# Reading a minibinder's interface with glycine cleavage H protein, one substitution at a time

A tyrosine on a strand, with a leucine beside it and glutamates nearby, is the landmark of this binding site. It belongs to the glycine cleavage system H protein of an Actinomycetota bacterium, and the binder is a helical miniprotein of 91 residues.

Target sequence: MIKYTETYEYIIVDGNVGTVGISGEASDKLGEIYLVELPEIGKSFAKGQEAAVIESVKSAADVYCPVGGNVIEINSALETKPELVSNSPLEDGWLFKIEIADTSELAELMDREEFKKHLNEES

Starting binder sequence: SSPVVEPIIEIFMKYNGRPEFKPFLDLAKELRKAHRTYERAPGDRRRQRRAMAEMLRLLPLLGDFARRSGDPELARLHRELEAAVREEAAQ

Co-folded model of the target and the binder:
């Protein structure tokens, strides 16, 4: 199951584990990504809390945690290959994984169809 | 963008993926993190002072590596970074 936020994050859900990244649409807007600041493993975040930062030559973007959870894994490949966030956003370019605190928060997020509408309304 | 951020961007664009420079990149990442804290805390002088102190602590560690590396471009980028940080500290 995949869900999206109004700030262009995605979460791929398998059981109570969510894999968090930014959508391809978000990464396209950023330009060339040179640095990713990932959260510490073991740190907990509330829904909508700033958890990571993506830095590009054009701008920096905060990554907001899609639902509340505790960080259980980070994508260490981004230390040396931050471009994976734009080159492979949904596969190799994931940012971190959380153990979801309250799966009912997922109902507040958009599915892919709702997210596509959200993108069109922003243009 | 910021005079501190410009040399950091160039450092990462030139040296990412080169394992011999990873220790320098790790320190530069910590400096950028401290600088972002400094930028985002304009009304919190204690937080700004702590962030600046961290940047100033990291500069000589970056400089020591740049000097030992024998890489003249890295040494130039470190000098630009240090000058920019010290200029911000003087404000």
């Amino acid at each position: 199951m995949i869900k999206y936020t109004e700030t262009y994050e995605y979460i791929i859900v398998d059981g109570n584990v969510g894999t968090v990244g930014i959508s391809g649409e978000a990464s396209d807007k950023l330009g060339e990504i040179y640095l990713v600041e990932l959260p510490e493993i073991g740190k907990s975040f509330a829904k909508g809390q700033e958890a990571a930062v993506i830095e590009s030559v054009k701008s920096a973007a905060d990554v907001y945690c899609p639902v509340g959870g505790n960080v259980i894994e980070i994508n260490s490949a981004l230390e040396t290959k931050p471009e994976l966030v734009s080159n492979s956003p949904l596969e190799d370019g994931w940012l971190f994984k959380i153990e979801i605190a309250d799966t009912s928060e997922l109902a507040e997020l958009m599915d892919r169809e709702e997210f596509k509408k959200h993108l069109n309304e922003e243009s | 963008s910021s005079p501190v951020v410009e040399p950091i961007i160039e450092i990462f664009m030139k040296y990412n993926g080169r394992p011999e420079f990873k220790p320098f990149l790790d320190l530069a990442k910590e400096l950028r993190k401290a600088h972002r804290t400094y930028e985002r805390a304009p009304g919190d002088r204690r937080r700004q002072r702590r962030a600046m102190a961290e940047m100033l602590r990291l500069l000589p560690l970056l400089g020591d590596f740049a000097r030992r590396s024998g890489d003249p471009e890295l040494a130039r980028l470190h000098r630009e970074l240090e000058a920019a940080v010290r200029e911000e500290a003087a404000q």

All structures and outcomes here are computational predictions, and none has been checked by experiment.

At the start, the binder's first helix lays Ile9 against target Tyr34 and Val57, Phe12 against Tyr34 and Leu35, and Met13 against Glu32. Asn16, in the following loop, hydrogen bonds to the target backbone. The second helix presents Lys22, Lys29, Arg32, Lys33, Arg36 and Arg40 to a largely acidic surface.

Each variant is made from, and compared with, the best design so far, called the incumbent. Substitutions always refer to the binder.

## Pro72→Arg

Pro72→Arg leaves predicted affinity about where it was. The position lies in the fourth helix, and neither proline nor arginine makes a lasting contact with the target. An added positive charge might seem useful against an acidic protein, but this one has no partner in reach. The starting design remains the incumbent.

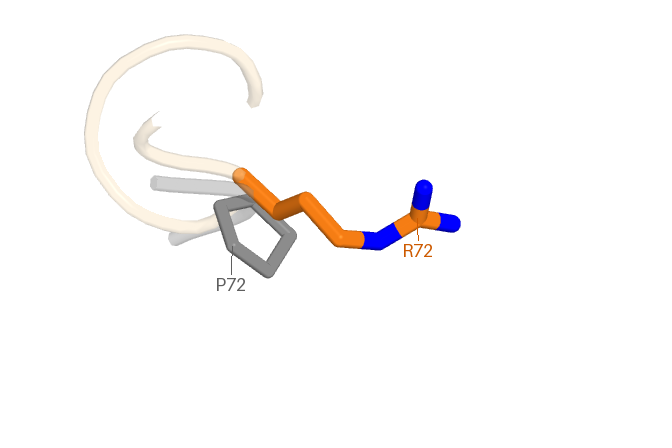
Pro72→Arg, with no target residue near enough to draw; close-ups show the old side chain in gray, the new one in orange and target residues in blue. In every panel, a dashed line is a polar contact in that particular model; the discussion ignores those that don't recur across predictions.

## Asn16→Leu

With Asn16→Leu, the predicted stability of the complex is essentially unchanged. The loop gives up its hydrogen bond to the backbone of target Tyr34, and leucine rests on Thr80 and Pro82 instead. Binder Asp26 also comes close to target Glu79, a like-charge pairing. Gains and losses may roughly cancel, and the substitution is not kept.

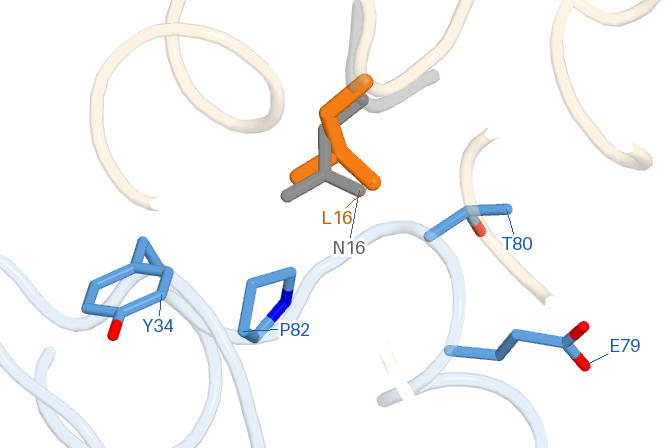
Asn16→Leu beside target Tyr34, Glu79, Thr80 and Pro82.

## Lys29→Asn

Predicted affinity falls sharply with Lys29→Asn. In the incumbent, this second-helix lysine lies against target Leu35, a reminder that lysine's hydrocarbon stem can serve as a packing surface. The variant has no reliable modelled pose, so its contacts cannot be read. Asparagine is shorter, uncharged and less suited to a helix, and any of these could contribute.

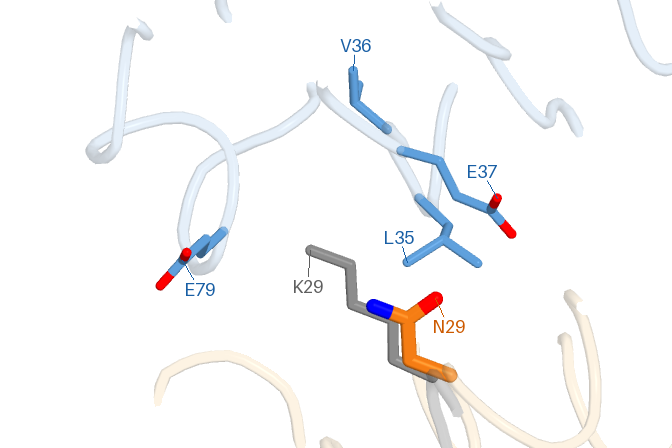
Lys29→Asn near target Leu35, Val36, Glu37 and Glu79.

## Arg36→Glu

Arg36→Glu is predicted to destabilize the complex severely. The arginine, also on the second helix, forms salt bridges with target Glu37 and Glu55 while leaning on Val53. With glutamate, the binder can no longer be placed with confidence. Putting a carboxylate among those of the target probably turns attraction into repulsion.

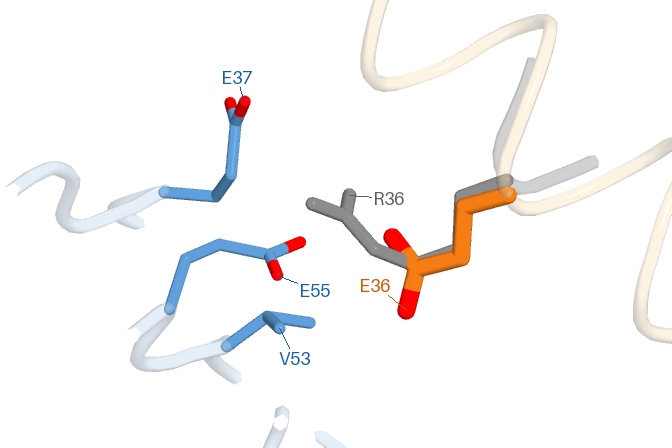
Arg36→Glu with target Glu37, Val53 and Glu55.

## Arg36→Phe

Arg36→Phe also brings a large fall in predicted affinity, again without a trustworthy pose. A phenyl ring could in principle cover target Val53, but it cannot replace arginine's salt bridges to Glu37 and Glu55. The likely problem is a purely nonpolar group among acids that need polar partners or water.

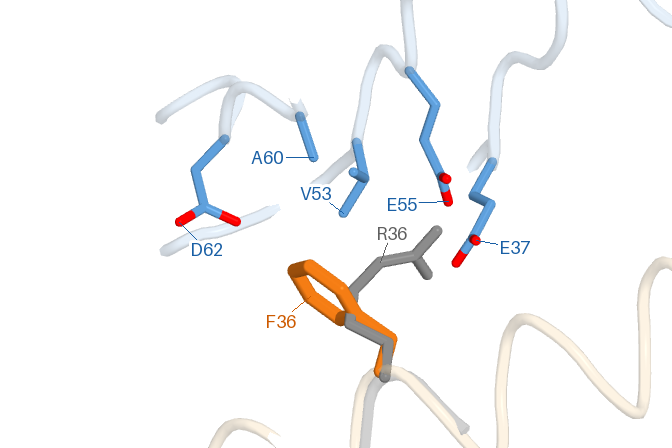
Arg36→Phe among target Glu37, Val53, Glu55, Ala60 and Asp62.

## Arg36→Tyr

For Arg36→Tyr, predicted affinity holds roughly level. The salt bridges go, but tyrosine keeps the contact with target Val53, extends to Ala60 and Asp62, and hydrogen bonds to Asp62. Elsewhere, binder Asn16 loses its hydrogen bond and Asp26 approaches target Glu79.

Tyrosine differs from phenylalanine only by a hydroxyl, which suggests that a polar anchor makes the ring acceptable here. With no clear gain, arginine stays.

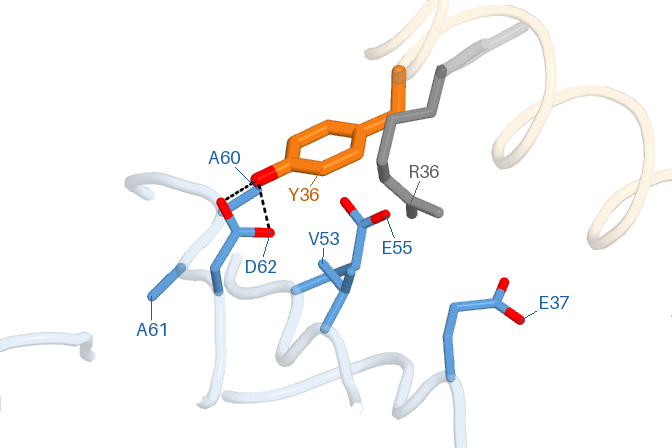
Arg36→Tyr among target Glu37, Val53, Glu55, Ala60, Ala61 and Asp62.

## Arg36→Lys

Predicted affinity falls with Arg36→Lys. Lysine still pairs with target Glu37 and Glu55, but the packing against Val53 disappears. Charge alone therefore seems insufficient. Arginine and tyrosine both combine a flat surface with hydrogen bond donation, whereas lysine offers a small charged tip on a flexible chain.

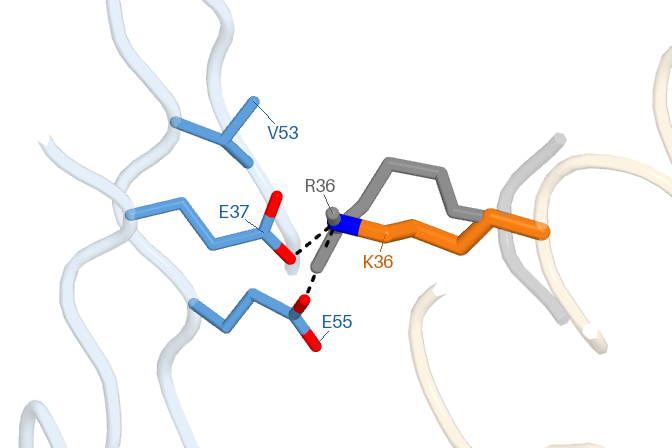
Arg36→Lys with target Glu37, Val53 and Glu55.

## Phe21→Tyr

Phe21→Tyr makes no appreciable difference to predicted affinity. Although the residue belongs to the second helix, neither ring engages the target consistently, so the added hydroxyl has nothing to contribute at the interface. Phenylalanine is retained.

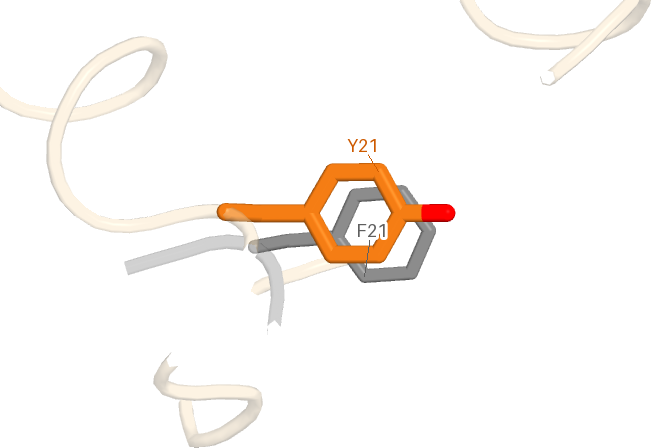
Phe21→Tyr, with no target residue close enough to show.

## Arg40→Asp

Arg40→Asp is predicted to destabilize the complex. Arginine reaches from the second helix to form a salt bridge with target Asp62, while aspartate finds no stable contact. The short acidic side chain has neither the reach nor the charge for that pairing, and this variant cannot separate the two effects.

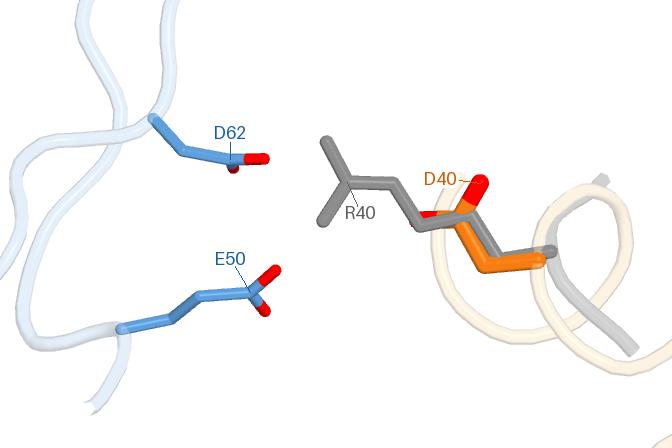
Arg40→Asp near target Glu50 and Asp62.

## Asn16→Ala

Asn16→Ala has little effect on predicted affinity. The hydrogen bond to the backbone of target Tyr34 is lost, and the methyl group only grazes Thr80. Since almost nothing replaces that bond, it is probably worth little overall, as is common when water can satisfy the same groups. The incumbent stands.

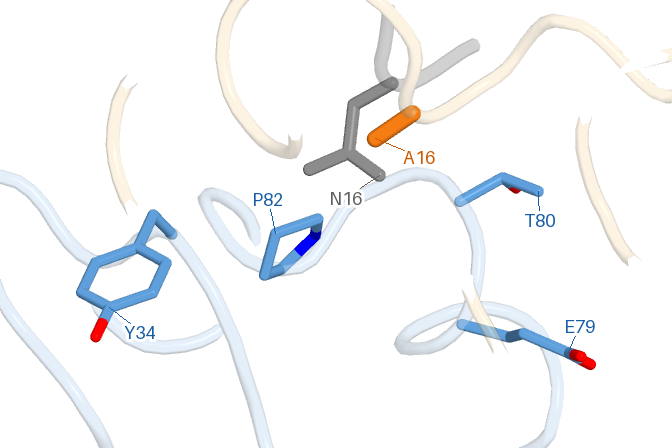
Asn16→Ala beside target Tyr34, Glu79, Thr80 and Pro82.

## Asn16→Ile

Predicted affinity rises with Asn16→Ile. In place of the hydrogen bond to target Tyr34, isoleucine packs against Glu79, Thr80 and Pro82. Binder Asp26 moves near Glu79, as it does in the leucine variant.

Leucine is just as large and similarly hydrophobic, yet gives no gain, so shape is the likelier explanation. Isoleucine branches closer to the backbone, which may fit this helical patch better or steady the loop. This variant becomes the incumbent.

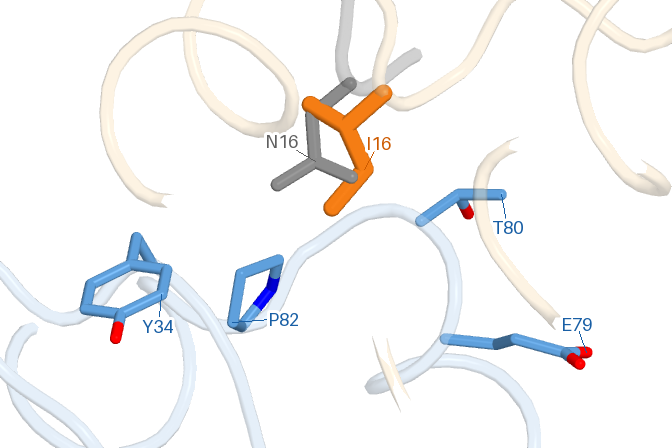
Asn16→Ile beside target Tyr34, Glu79, Thr80 and Pro82.

## Phe12→Tyr

On the Ile16 background, Phe12→Tyr is about neutral for predicted affinity. Either ring sits on the first helix against target Tyr34 and Leu35. The shared aromatic surface appears to do the work, with no new partner for the hydroxyl, and Phe12 stays.

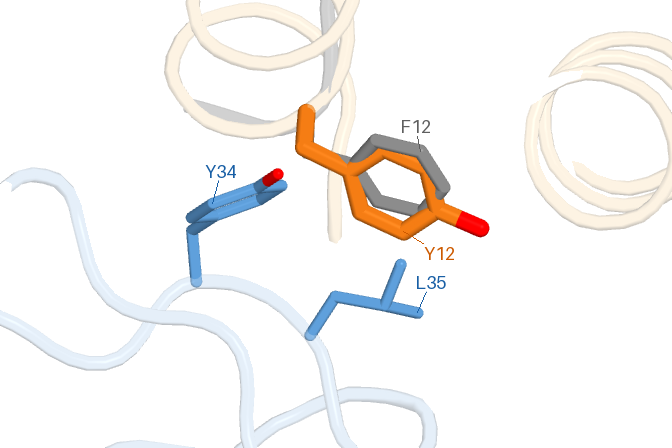
Phe12→Tyr against target Tyr34 and Leu35.

## Met13→Phe

Met13→Phe is predicted to stabilize the complex. Methionine packs only against target Glu32, whereas phenylalanine keeps that contact and adds Tyr34 and Val57. Those residues already meet binder Ile9, one helical turn away, so the broad, rigid ring plausibly fills out an existing hydrophobic cluster. The new incumbent carries both Phe13 and Ile16.

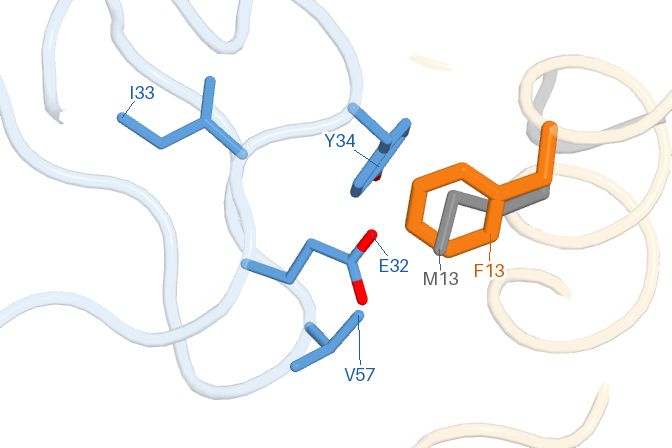
Met13→Phe with target Glu32, Ile33, Tyr34 and Val57.

## Phe12→Tyr alongside Phe13

Repeated next to Phe13, Phe12→Tyr again leaves predicted affinity much the same. The ring contacts target Tyr34 and Leu35 with or without its hydroxyl. The new neighbor evidently creates no preference for tyrosine, and the incumbent is unchanged.

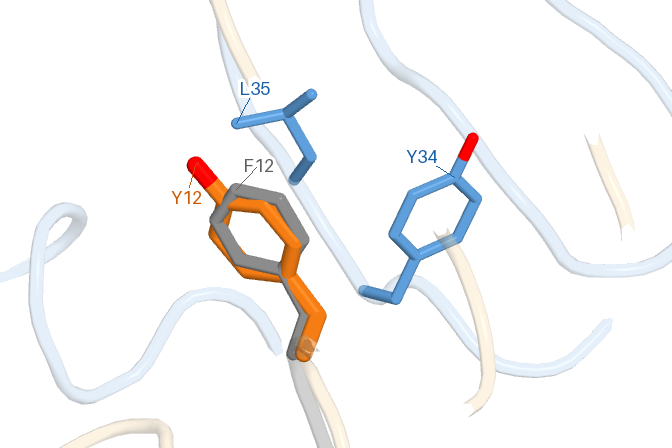
Phe12→Tyr in the Phe13 background, with target Tyr34 and Leu35.

## Phe21→Tyr alongside Phe13 and Ile16

No real shift in predicted affinity follows Phe21→Tyr in this background either. The substitutions at 13 and 16 have not drawn position 21 into the interface, and both side chains still lack a persistent target contact. The substitution is set aside.

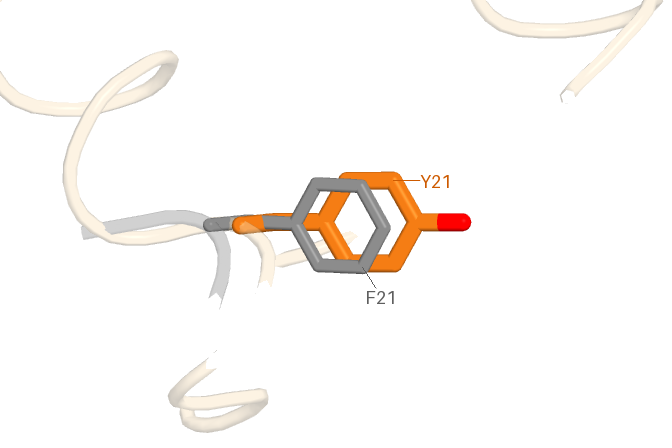
Phe21→Tyr in the Phe13 and Ile16 background, with no target residue within drawing range.

## Arg36→Lys alongside Phe13 and Ile16

This time Arg36→Lys makes predicted affinity fall steeply. Arginine bridges target Glu37 and Glu55 and packs on Val53, while lysine now holds neither salt bridge and merely brushes Val53. That fits a larger loss than before, although the contacts do not reveal why lysine sits differently. Better packing elsewhere has not made Arg36 dispensable.

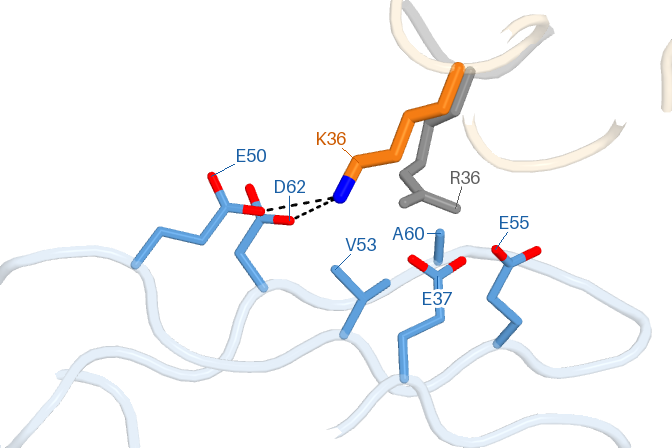
Arg36→Lys among target Glu37, Glu50, Val53, Glu55, Ala60 and Asp62.

## His78→Tyr

The complex is predicted to be about equally stable with His78→Tyr. Like position 72, this one is in the fourth helix and has no regular contact with the target before or after the change. The larger ring adds no binding surface, so histidine remains.

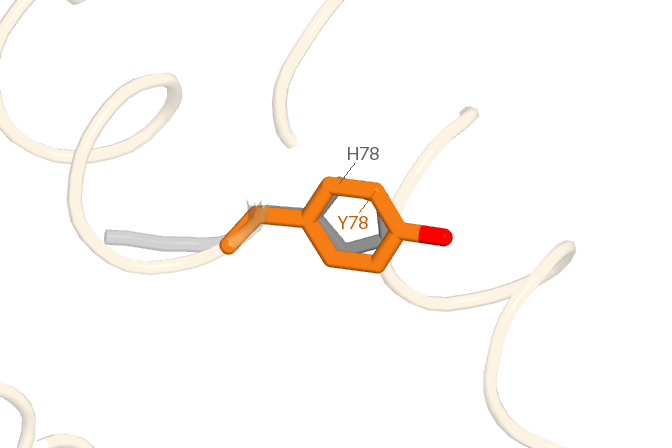
His78→Tyr, with no target residue nearby to draw.

## Lys33→Thr

Lys33→Thr lowers predicted affinity. In the incumbent, this second-helix lysine makes only glancing contact with target Glu37, while threonine forms a hydrogen bond to it. The contacts alone do not explain the loss. Lysine may attract the acidic surface from a distance, or threonine may suit the helix less well. Lys33 is kept.

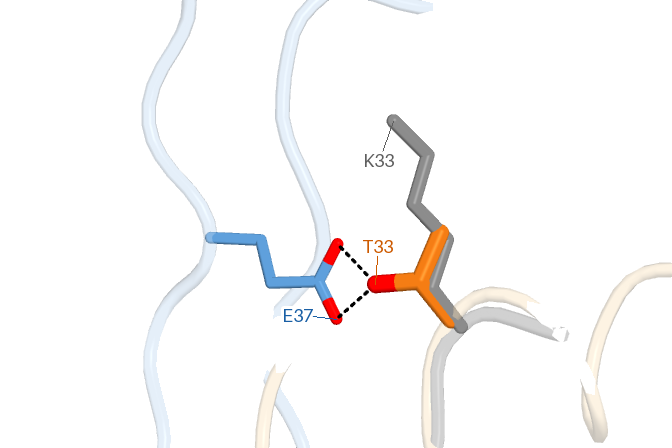
Lys33→Thr next to target Glu37.

## Lys22→Leu

Lys22→Leu is predicted to destabilize the complex. The lysine, early in the second helix, forms a salt bridge with target Glu79, and leucine makes only faint contact with Glu79 and Thr80. A charge pair is thus exchanged for very little packing. Lysine may also help offset the nearby negative charge of binder Asp26, and it stays.

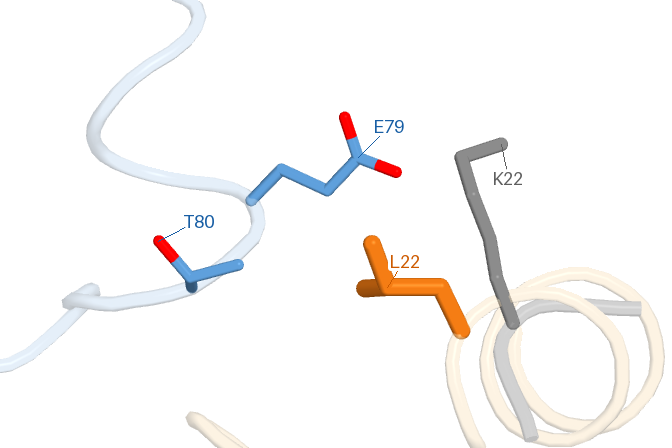
Lys22→Leu near target Glu79 and Thr80.

## Met13→Phe + Asn16→Ile

The best design overall carries Met13→Phe + Asn16→Ile, each of which raises predicted affinity when introduced. Its predicted affinity is far above that of the starting binder, and its interface is modelled with confidence.

Final binder sequence: SSPVVEPIIEIFFKYIGRPEFKPFLDLAKELRKAHRTYERAPGDRRRQRRAMAEMLRLLPLLGDFARRSGDPELARLHRELEAAVREEAAQ

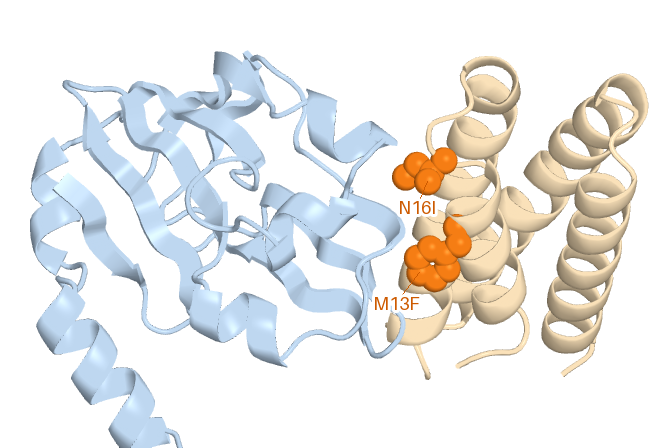
The whole final complex, with the target in pale blue, the binder in pale orange and the side chains that differ from the start as orange spheres.

## What this target wants from a binder

The predictions favor hydrophobic cover around target Tyr34, Leu35 and Val57, supplied by binder Ile9, Phe12 and Phe13. Position 12 accepts phenylalanine or tyrosine, and position 13 does better with phenylalanine than methionine. At 16, isoleucine, which ends up resting on target Thr80 and Pro82, is preferred to asparagine, alanine or leucine.

Along the second helix, they favor long, basic side chains: Lys22 for target Glu79, Lys29 over Leu35, Lys33 near Glu37, and Arg40 for Asp62. Arg36 pairs with Glu37 and Glu55 while covering Val53, and only tyrosine matches it, in the starting background. Binder Arg32 also pairs with Glu55, though neither it nor Ile9 is tested by substitution. The like-charge approach of binder Asp26 to target Glu79 remains a possible weakness, also untested.

The changes to avoid, by these predictions, are acids at 36 or 40, lysine or phenylalanine at 36, and the shorter, uncharged replacements tried at 22, 29 and 33. Substitutions at 21, 72 and 78, which make no steady contact with the target, offer no clear gain.